# Designing a minibinder for a Burkholderiaceae OmpA family protein

A phenylalanine on a β-strand stands at the middle of this site, flanked by helices and loops. The target is an OmpA family protein from Burkholderiaceae, possibly just one domain of it.

Target sequence: MALLTSPQFKDAVKEIRIEGHTSAAWTGTTDERTAYFKNMELSQARTRSTLEYLLSLQAVRPREKWLIQHVTANGLSSSHPISPDAHSTAVQLANQRVEFRIVTNASDKMDLIAQKLQKNGH

Starting 67-residue binder: SMSMPEIYRKILERLAEKLQEEYGLEVELDPEELSATVWVPAEDPEEAAEIVIITFIAAEEEVEEEQ

The two are predicted to dock like this:
């Protein structure tokens, strides 16, 4: 049945983050800043393409507006490596990845309650 | 009679179970943040995005029916 008629589903999900991640290296340069921004462009392009594909699917058309409001495409370059061991070829390959993070509003409701308690404690 | 955080934890646990068992995807749950992270190699993320979203929808429906 259509999930677009489920109000709790719409309220429950804060964000679905599509995160692109890369190694720190870029072929043809040893300059760290150049590599960082080349990898930023790559990771941004990957997540944009992924989101464009997702929105092209017939199965998600009833939820397109919800997806546009809740799914984000994020290029993070080499900022979040899986491991600090930069010398391992296996780690550098594994850093080339996409992450899908589904974050729920339950955490935000707890934050709002904590903020209320701090303000009321003045 | 489940609280909202318990319902969402159950949905995310069902999602992780389905993704791991049916598709072999790596999933990490964060119970304090009530979030799930799915790792995919960068080469072909489009199919993975479809699988994750459709599987999340299925997990939500199953948990709601159990309530």
């Amino acid at each position: 049945m259509a999930l677009l008629t489920s109000p709790q589903f719409k309220d429950a999900v804060k964000e679905i983050r599509i995160e692109g991640h890369t190694s720190a290296a870029w072929t043809g340069t040893t300059d760290e800043r150049t590599a960082y921004f080349k990898n930023m462009e790559l990771s941004q392009a990957r997540t944009r393409s992924t989101l464009e594909y997702l929105l092209s699917l017939q199965a998600v058309r009833p939820r397109e507006k919800w997806l546009i409001q809740h799914v984000t495409a994020n290029g993070l370059s080499s900022s979040h490596p899986i491991s600090p061991d930069a010398h391992s070829t296996a780690v550098q390959l594994a850093n080339q990845r996409v992450e899908f993070r589904i974050v729920t509003n339950a955490s935000d409701k707890m934050d709002l309650i904590a903020q209320k308690l701090q303000k009321n404690g003045h | 009679s489940m609280s909202m955080p318990e319902i969402y934890r159950k949905i995310l646990e069902r999602l992780a179970e389905k993704l791991q068992e049916e598709y072999g995807l790596e999933v990490e749950l964060d119970p304090e943040e009530l979030s799930a992270t799915v790792w995919v190699p960068a080469e072909d993320p489009e199919e993975a995005a479809e699988i994750v979203i459709i599987t999340f929808i299925a997990a939500e429906e199953e948990v709601e029916e159990e309530q």

The binder lays its second strand alongside the strand carrying that phenylalanine, Phe100, and sets its second helix against the neighbouring surface. All structures and changes in binding here are computed predictions, unconfirmed by measurement. Each variant adds substitutions to the best design so far and is compared with it.

## The paired strands and the helix beside them

What does Leu34→Phe/Ile53→Thr do? Predicted affinity is far lower, and no reliable complex emerges. Binder Leu34 hydrogen-bonds through its backbone to target Thr104 and touches Ala106, while binder Ile53 rests on target Leu54. A bulky ring may crowd the strand, or threonine may be too small and polar for the helix contact.

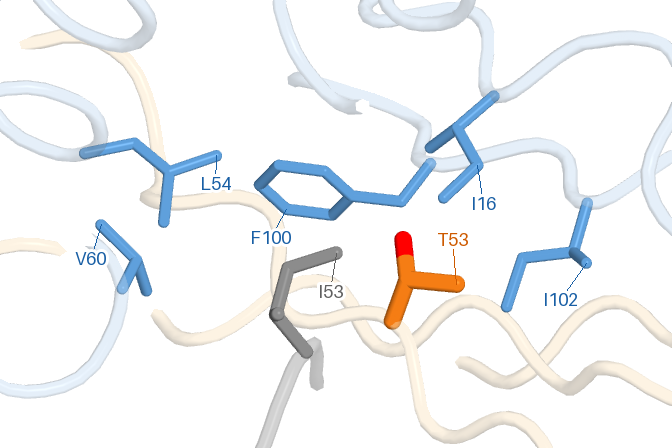
Ile53→Thr, overlaid on the earlier pose near target Ile16, Leu54 and Phe100, with the old side chain gray, the new one orange and target residues blue. These views use one predicted model apiece and draw its polar contacts as dashes; only those that persist from model to model count as bonds in the text.

How does Trp39→Phe/Ala49→Gly fare? Predicted affinity decreases sharply, leaving the pose uncertain. Phenylalanine cannot make the tryptophan's hydrogen bond to target Glu99. Glycine removes the methyl group lying against target Phe100 and tends to loosen helices, so either could be responsible.

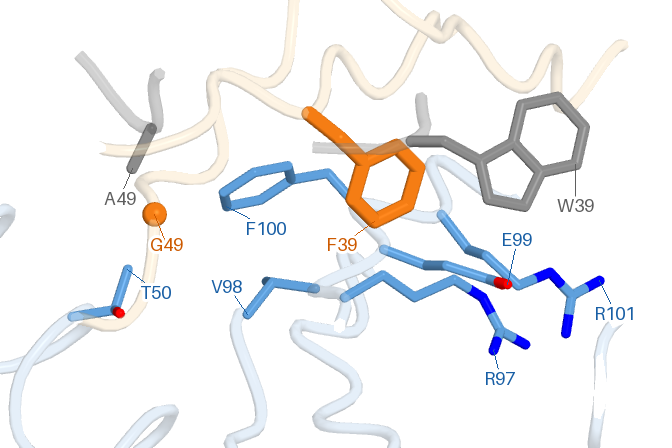
Trp39→Phe/Ala49→Gly, overlaid on the earlier pose near target Glu99 and Phe100.

What follows from Ala42→Gly/Ile57→Leu? Predicted affinity hardly moves. In the binder's loop, Gly42 gives up packing against target Arg46, Gln96 and Arg97 but keeps the backbone hydrogen bond to Gln96. On the helix, the new leucine retains target Arg63 and loses Leu3. The lost contacts seem dispensable, or are offset by new ones elsewhere.

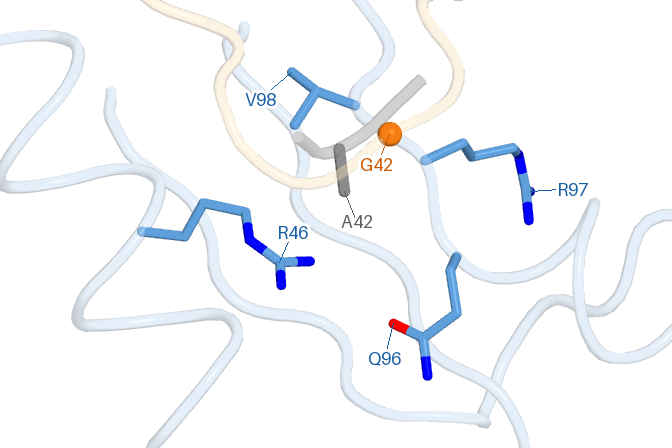
Ala42→Gly beside target Arg46, Gln96 and Arg97.

What about Val38→Asn, in the middle of the strand? It brings a large decrease in predicted affinity, with no trustworthy pose. The valine pairs with the backbone of target Phe100 and presses against that residue. Its compact, branched, nonpolar side chain probably suits both the strand and the ring better than an amide does.

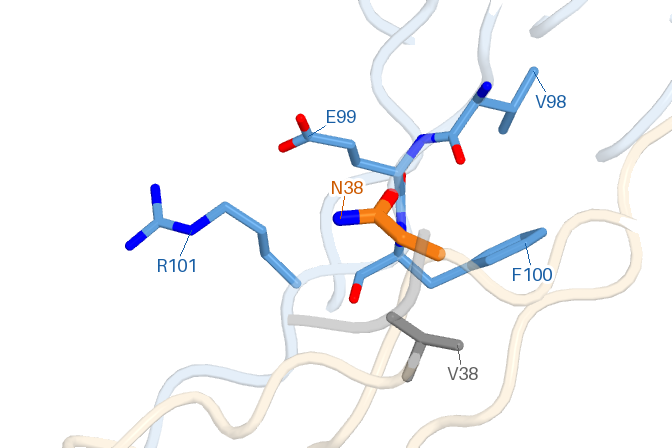
Val38→Asn, overlaid on the earlier pose near target Phe100.

## The face of the second helix

How does the helix take Glu50→Arg/Phe56→Glu? Predicted affinity is much lower, and the binder cannot be placed reliably. Binder Glu50 hydrogen-bonds to target Tyr53, and binder Phe56 sits among target Phe9, Val13 and Ile102. Burying a charge in that oily patch is the likelier problem, though this pair cannot establish it.

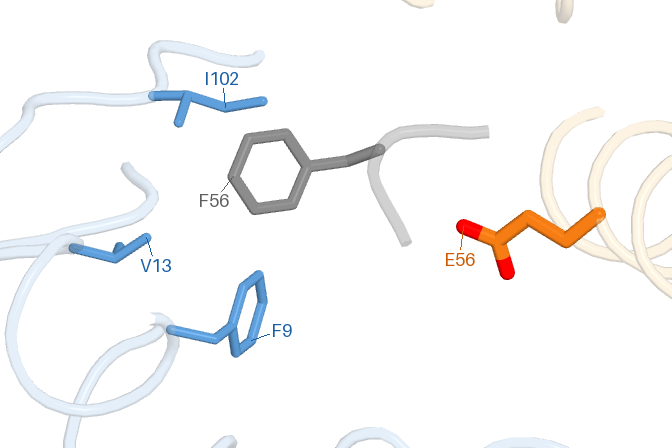
Phe56→Glu, overlaid on the earlier pose near target Phe9, Val13 and Ile102.

What happens with Glu50→Lys/Glu60→Asp? Predicted affinity stays about the same. The lysine loses the hydrogen bond to target Tyr53 but still touches target Leu57. Where binder Glu60 only grazes the target, the aspartate hydrogen-bonds to the backbone of target Leu3 and Leu4. These changes may cancel, or both may matter little.

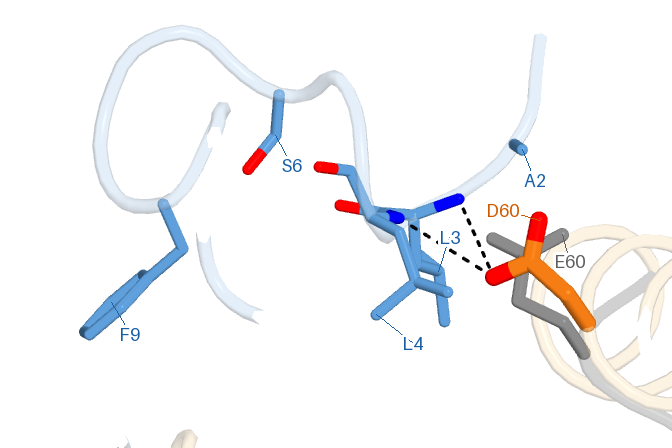
Glu60→Asp beside target Ala2, Leu3 and Leu4.

And Ile57→Val/Glu60→Asp? Predicted affinity decreases steeply, and no dependable pose is found. Since the aspartate is tolerated in the previous variant, suspicion falls on the valine, which may be too short to replace isoleucine against target Leu3 and Arg63.

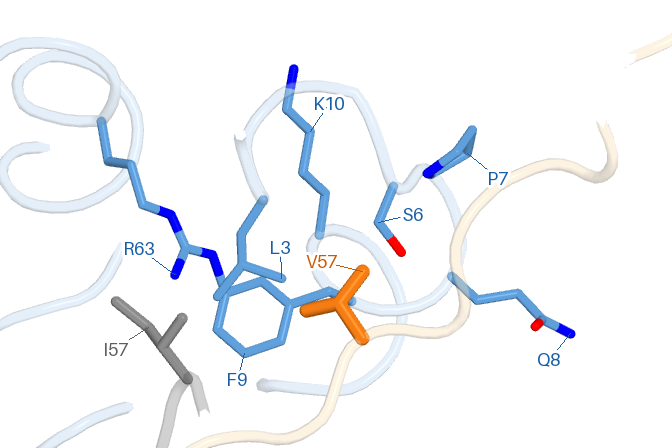
Ile57→Val, overlaid on the earlier pose near target Leu3, Phe9 and Arg63.

What is the effect of Glu46→Ile, near the start of the helix? Predicted affinity is lower. Isoleucine still meets target Tyr53 but cannot hydrogen-bond to target Ser49 as the glutamate does, which suggests a need for a polar group. Binder Trp39 also loses its hydrogen bond to target Glu99.

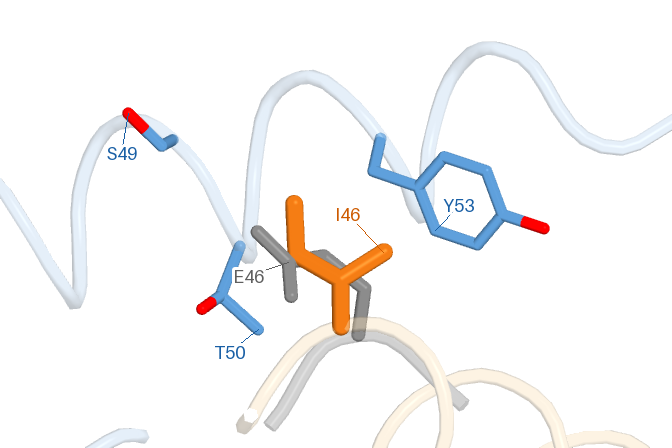
Glu46→Ile beside target Ser49, Thr50 and Tyr53.

How does the neighbouring Pro45→Met compare? There is no clear change in predicted affinity. Methionine keeps the proline's contact with target Val98 and also reaches target Arg46, but the added reach brings no evident benefit.

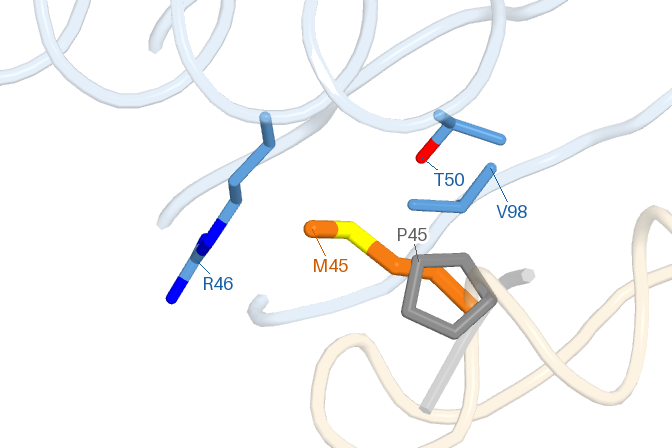
Pro45→Met beside target Arg46 and Val98.

What comes of Ile54→Leu, midway along the helix? Predicted affinity is higher, and this becomes the best design so far. The isoleucine only brushes target Ala59, whereas leucine settles against it. Branching farther from the backbone probably improves the fit, and leucine is also more comfortable in a helix.

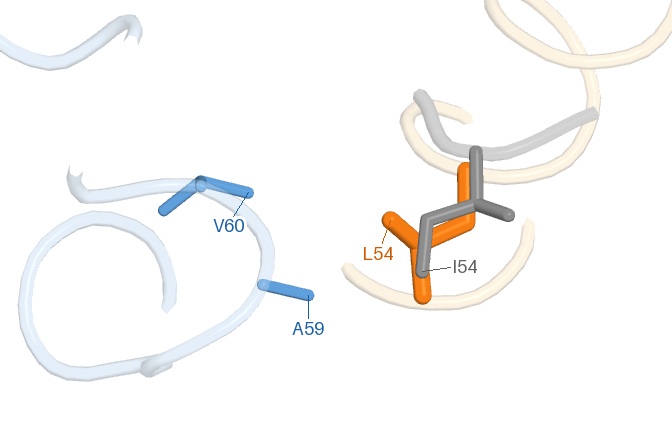
Ile54→Leu beside target Ala59 and Val60.

What does Glu46→His/Glu60→Met do on that background? Predicted affinity increases, and both substitutions are carried forward. Histidine keeps the hydrogen bond to target Ser49 and the contact with Tyr53, and adds Thr50. Methionine replaces a marginal glutamate contact with packing against target Leu4 and Trp66. Either could supply the gain.

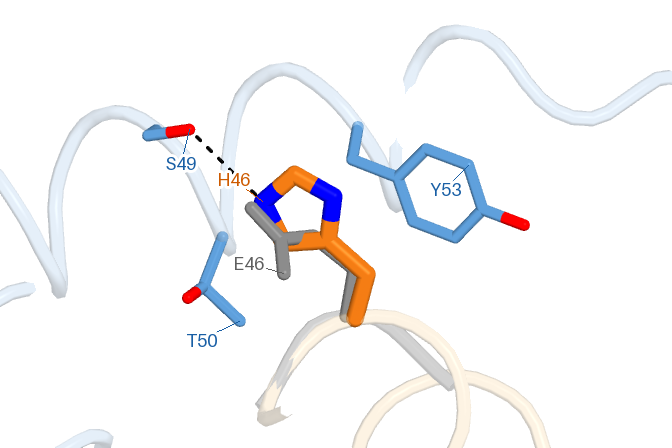
Glu46→His beside target Ser49, Thr50 and Tyr53.

## Along the strand and across the helix

How does the strand take Val38→Trp? Predicted affinity is far lower. Tryptophan retains the pairing with target Phe100 and even reaches Ile102, but binder Val40 loses its contact with Phe100, and binder Thr37 its contact with target Arg101. Taken with the asparagine result, this suggests a snug space for a small hydrophobic side chain.

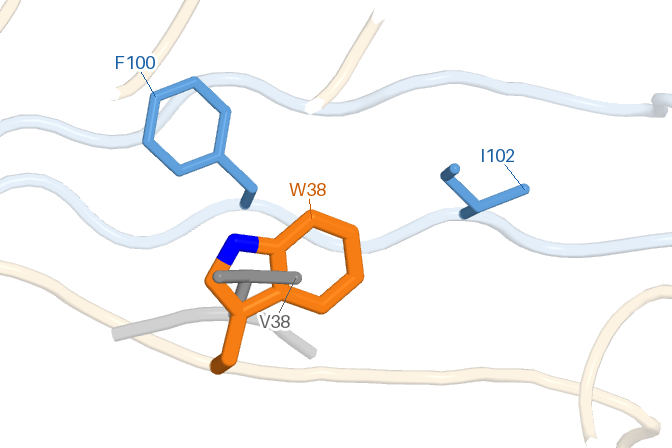
Val38→Trp beside target Phe100 and Ile102.

What does Glu50→Arg do alone? Predicted affinity is essentially unchanged. Like lysine, arginine stays against target Leu57 and drops the hydrogen bond to Tyr53. That bond appears expendable, which points to Phe56→Glu as the damaging half of the earlier pair.

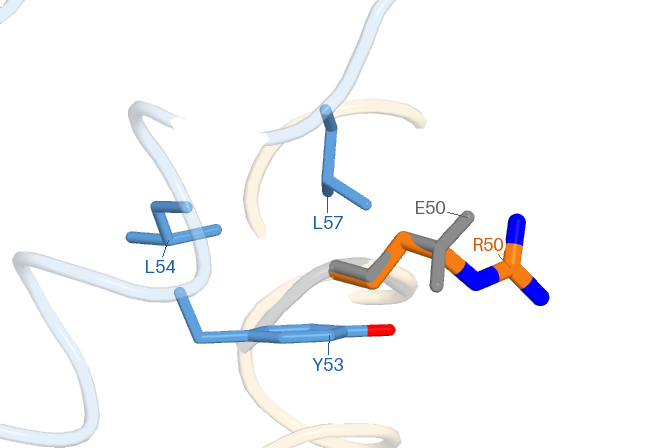
Glu50→Arg beside target Tyr53 and Leu57.

What about Ser35→Gln, early in the strand? Predicted affinity holds level. Glutamine keeps the contact with target Val103 and gains a hydrogen bond to Arg101, while binder Glu33 loses its salt bridge to that arginine. One partner seems simply to replace another.

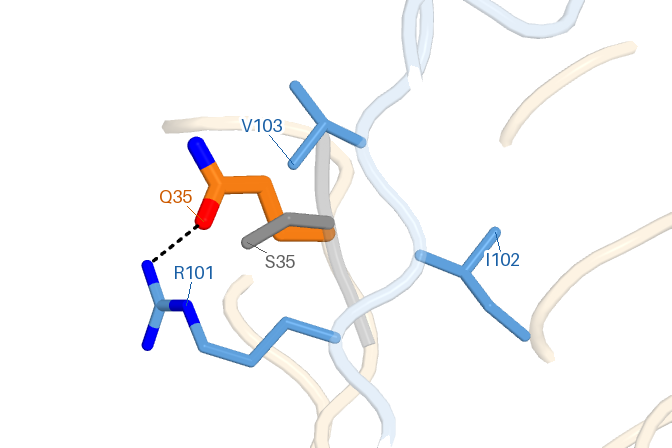
Ser35→Gln beside target Arg101 and Val103.

How does Ser35→Leu/His46→Tyr fare? It makes little difference to predicted affinity. Leucine only skims the target strand, and Arg101 there trades binder Glu33 for a hydrogen bond with binder Thr37. Tyrosine preserves the histidine's hydrogen bond to target Ser49 and its contacts with Thr50 and Tyr53, so either polar ring seems to serve.

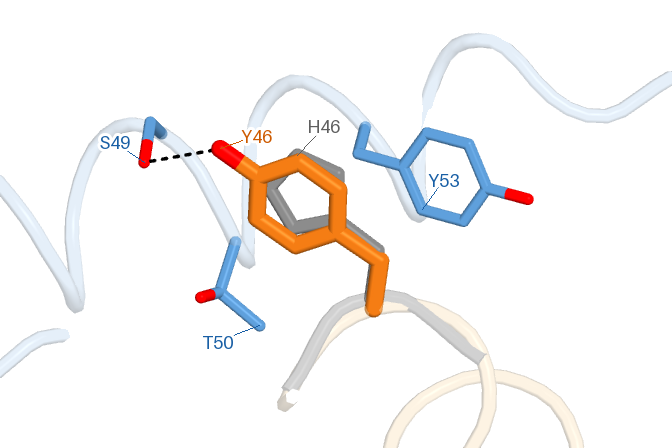
His46→Tyr beside target Ser49, Thr50 and Tyr53.

And Glu47→Gln/Glu50→Phe? Predicted affinity remains similar. Binder residue 47 is barely in reach of target Tyr53 in either form. The phenylalanine gives up the hydrogen bond to Tyr53 and lies on target Leu57 and Ala59, but binder Leu54 loses Ala59, perhaps offsetting any gain.

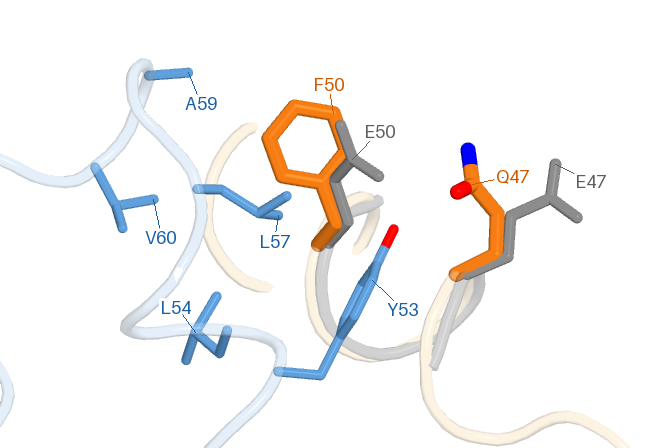
Glu47→Gln/Glu50→Phe beside target Tyr53, Leu57 and Ala59.

## The helices and the edges of the site

What follows from Val52→Asn/Glu64→Gln? Predicted affinity decreases greatly. Asparagine all but loses the valine's contact with target Phe100. At the helix end, glutamine still touches target Phe9 but lacks the glutamate's hydrogen bonds to the backbone of target Thr5 and Ser6. Both losses are plausible causes.

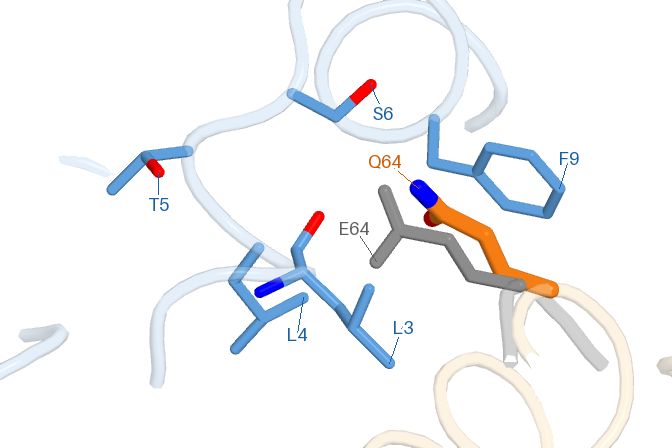
Glu64→Gln beside target Thr5, Ser6 and Phe9.

What does Pro5→Gly do in the first helix? Predicted affinity is about the same. The proline has no stable contact with the target, and glycine merely grazes target Ala106. Other contacts shift, with no apparent net effect.

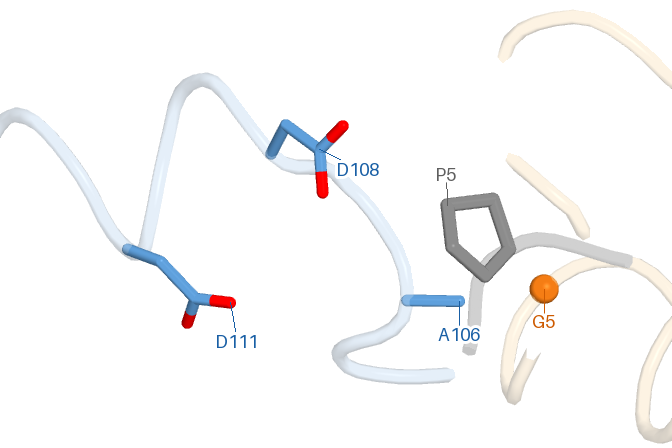
Pro5→Gly near target Ala106.

What happens with Ser35→Glu/Ile57→Trp? Predicted affinity is higher, and both substitutions are kept. Binder Glu35 takes over the salt bridge to target Arg101 from binder Glu33. Where isoleucine touches only target Arg63, tryptophan also reaches Val60, Trp66 and Leu67. That broad hydrophobic contact is an appealing explanation, especially as other changes at position 35 are neutral, but neither substitution is tested alone.

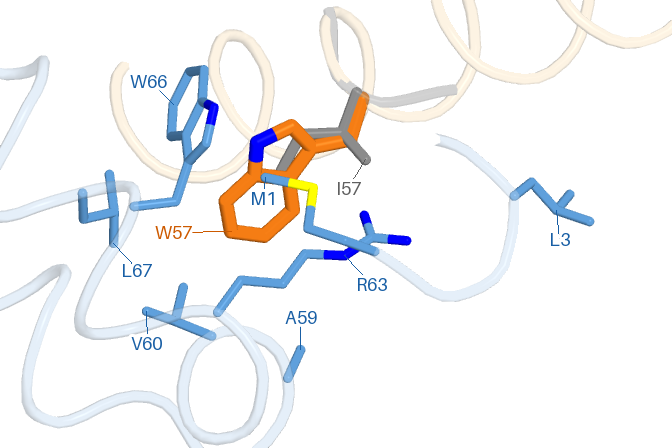
Ile57→Trp beside target Val60, Arg63, Trp66 and Leu67.

## The whole interface

The best design overall carries Ser35→Glu/Glu46→His/Ile54→Leu/Ile57→Trp/Glu60→Met. Its predicted affinity is far higher than that of the starting binder, and its interface is modelled with confidence.

Final sequence: SMSMPEIYRKILERLAEKLQEEYGLEVELDPEELEATVWVPAEDPHEAAEIVILTFWAAMEEVEEEQ

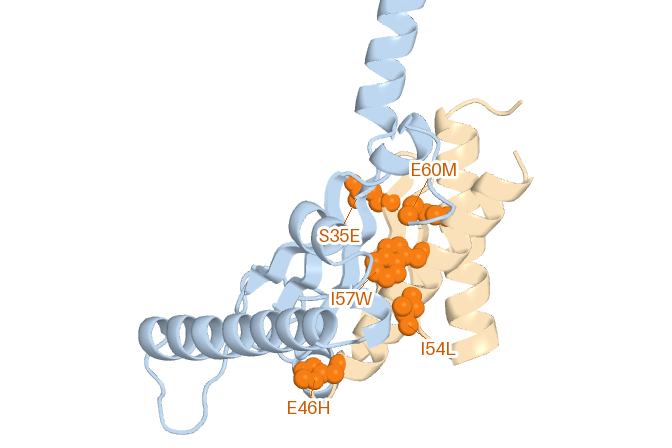
The final complex, with the target pale blue, the binder pale orange and the side chains that differ from the start as orange spheres.

The predictions favor a binder strand paired with target Val98, Phe100 and Ile102, with compact nonpolar side chains around Phe100. Valine at binder position 38 is the clearest case, since both a polar and a bulky replacement fare badly. Paired substitutions also argue, less directly, for keeping binder Leu34, Trp39, Ala49, Val52, Ile53 and Glu64.

On the binder's second helix, they favor a hydrogen-bonding ring at 46 facing target Ser49, leucine at 54 against Ala59, and phenylalanine at 56 near Val13 and Ile102. Tryptophan at 57 and methionine at 60 suit the hydrophobic surface around target Trp66 and Leu4, and glutamate at 35 complements target Arg101, although each is supported only as part of a pair.

Binder positions 5, 42, 45, 47 and 50 look permissive. The changes to avoid are polar groups against target Phe100, extra bulk at binder position 38, a purely nonpolar side chain at 46, and probably a charge at 56 or a shorter side chain at 57.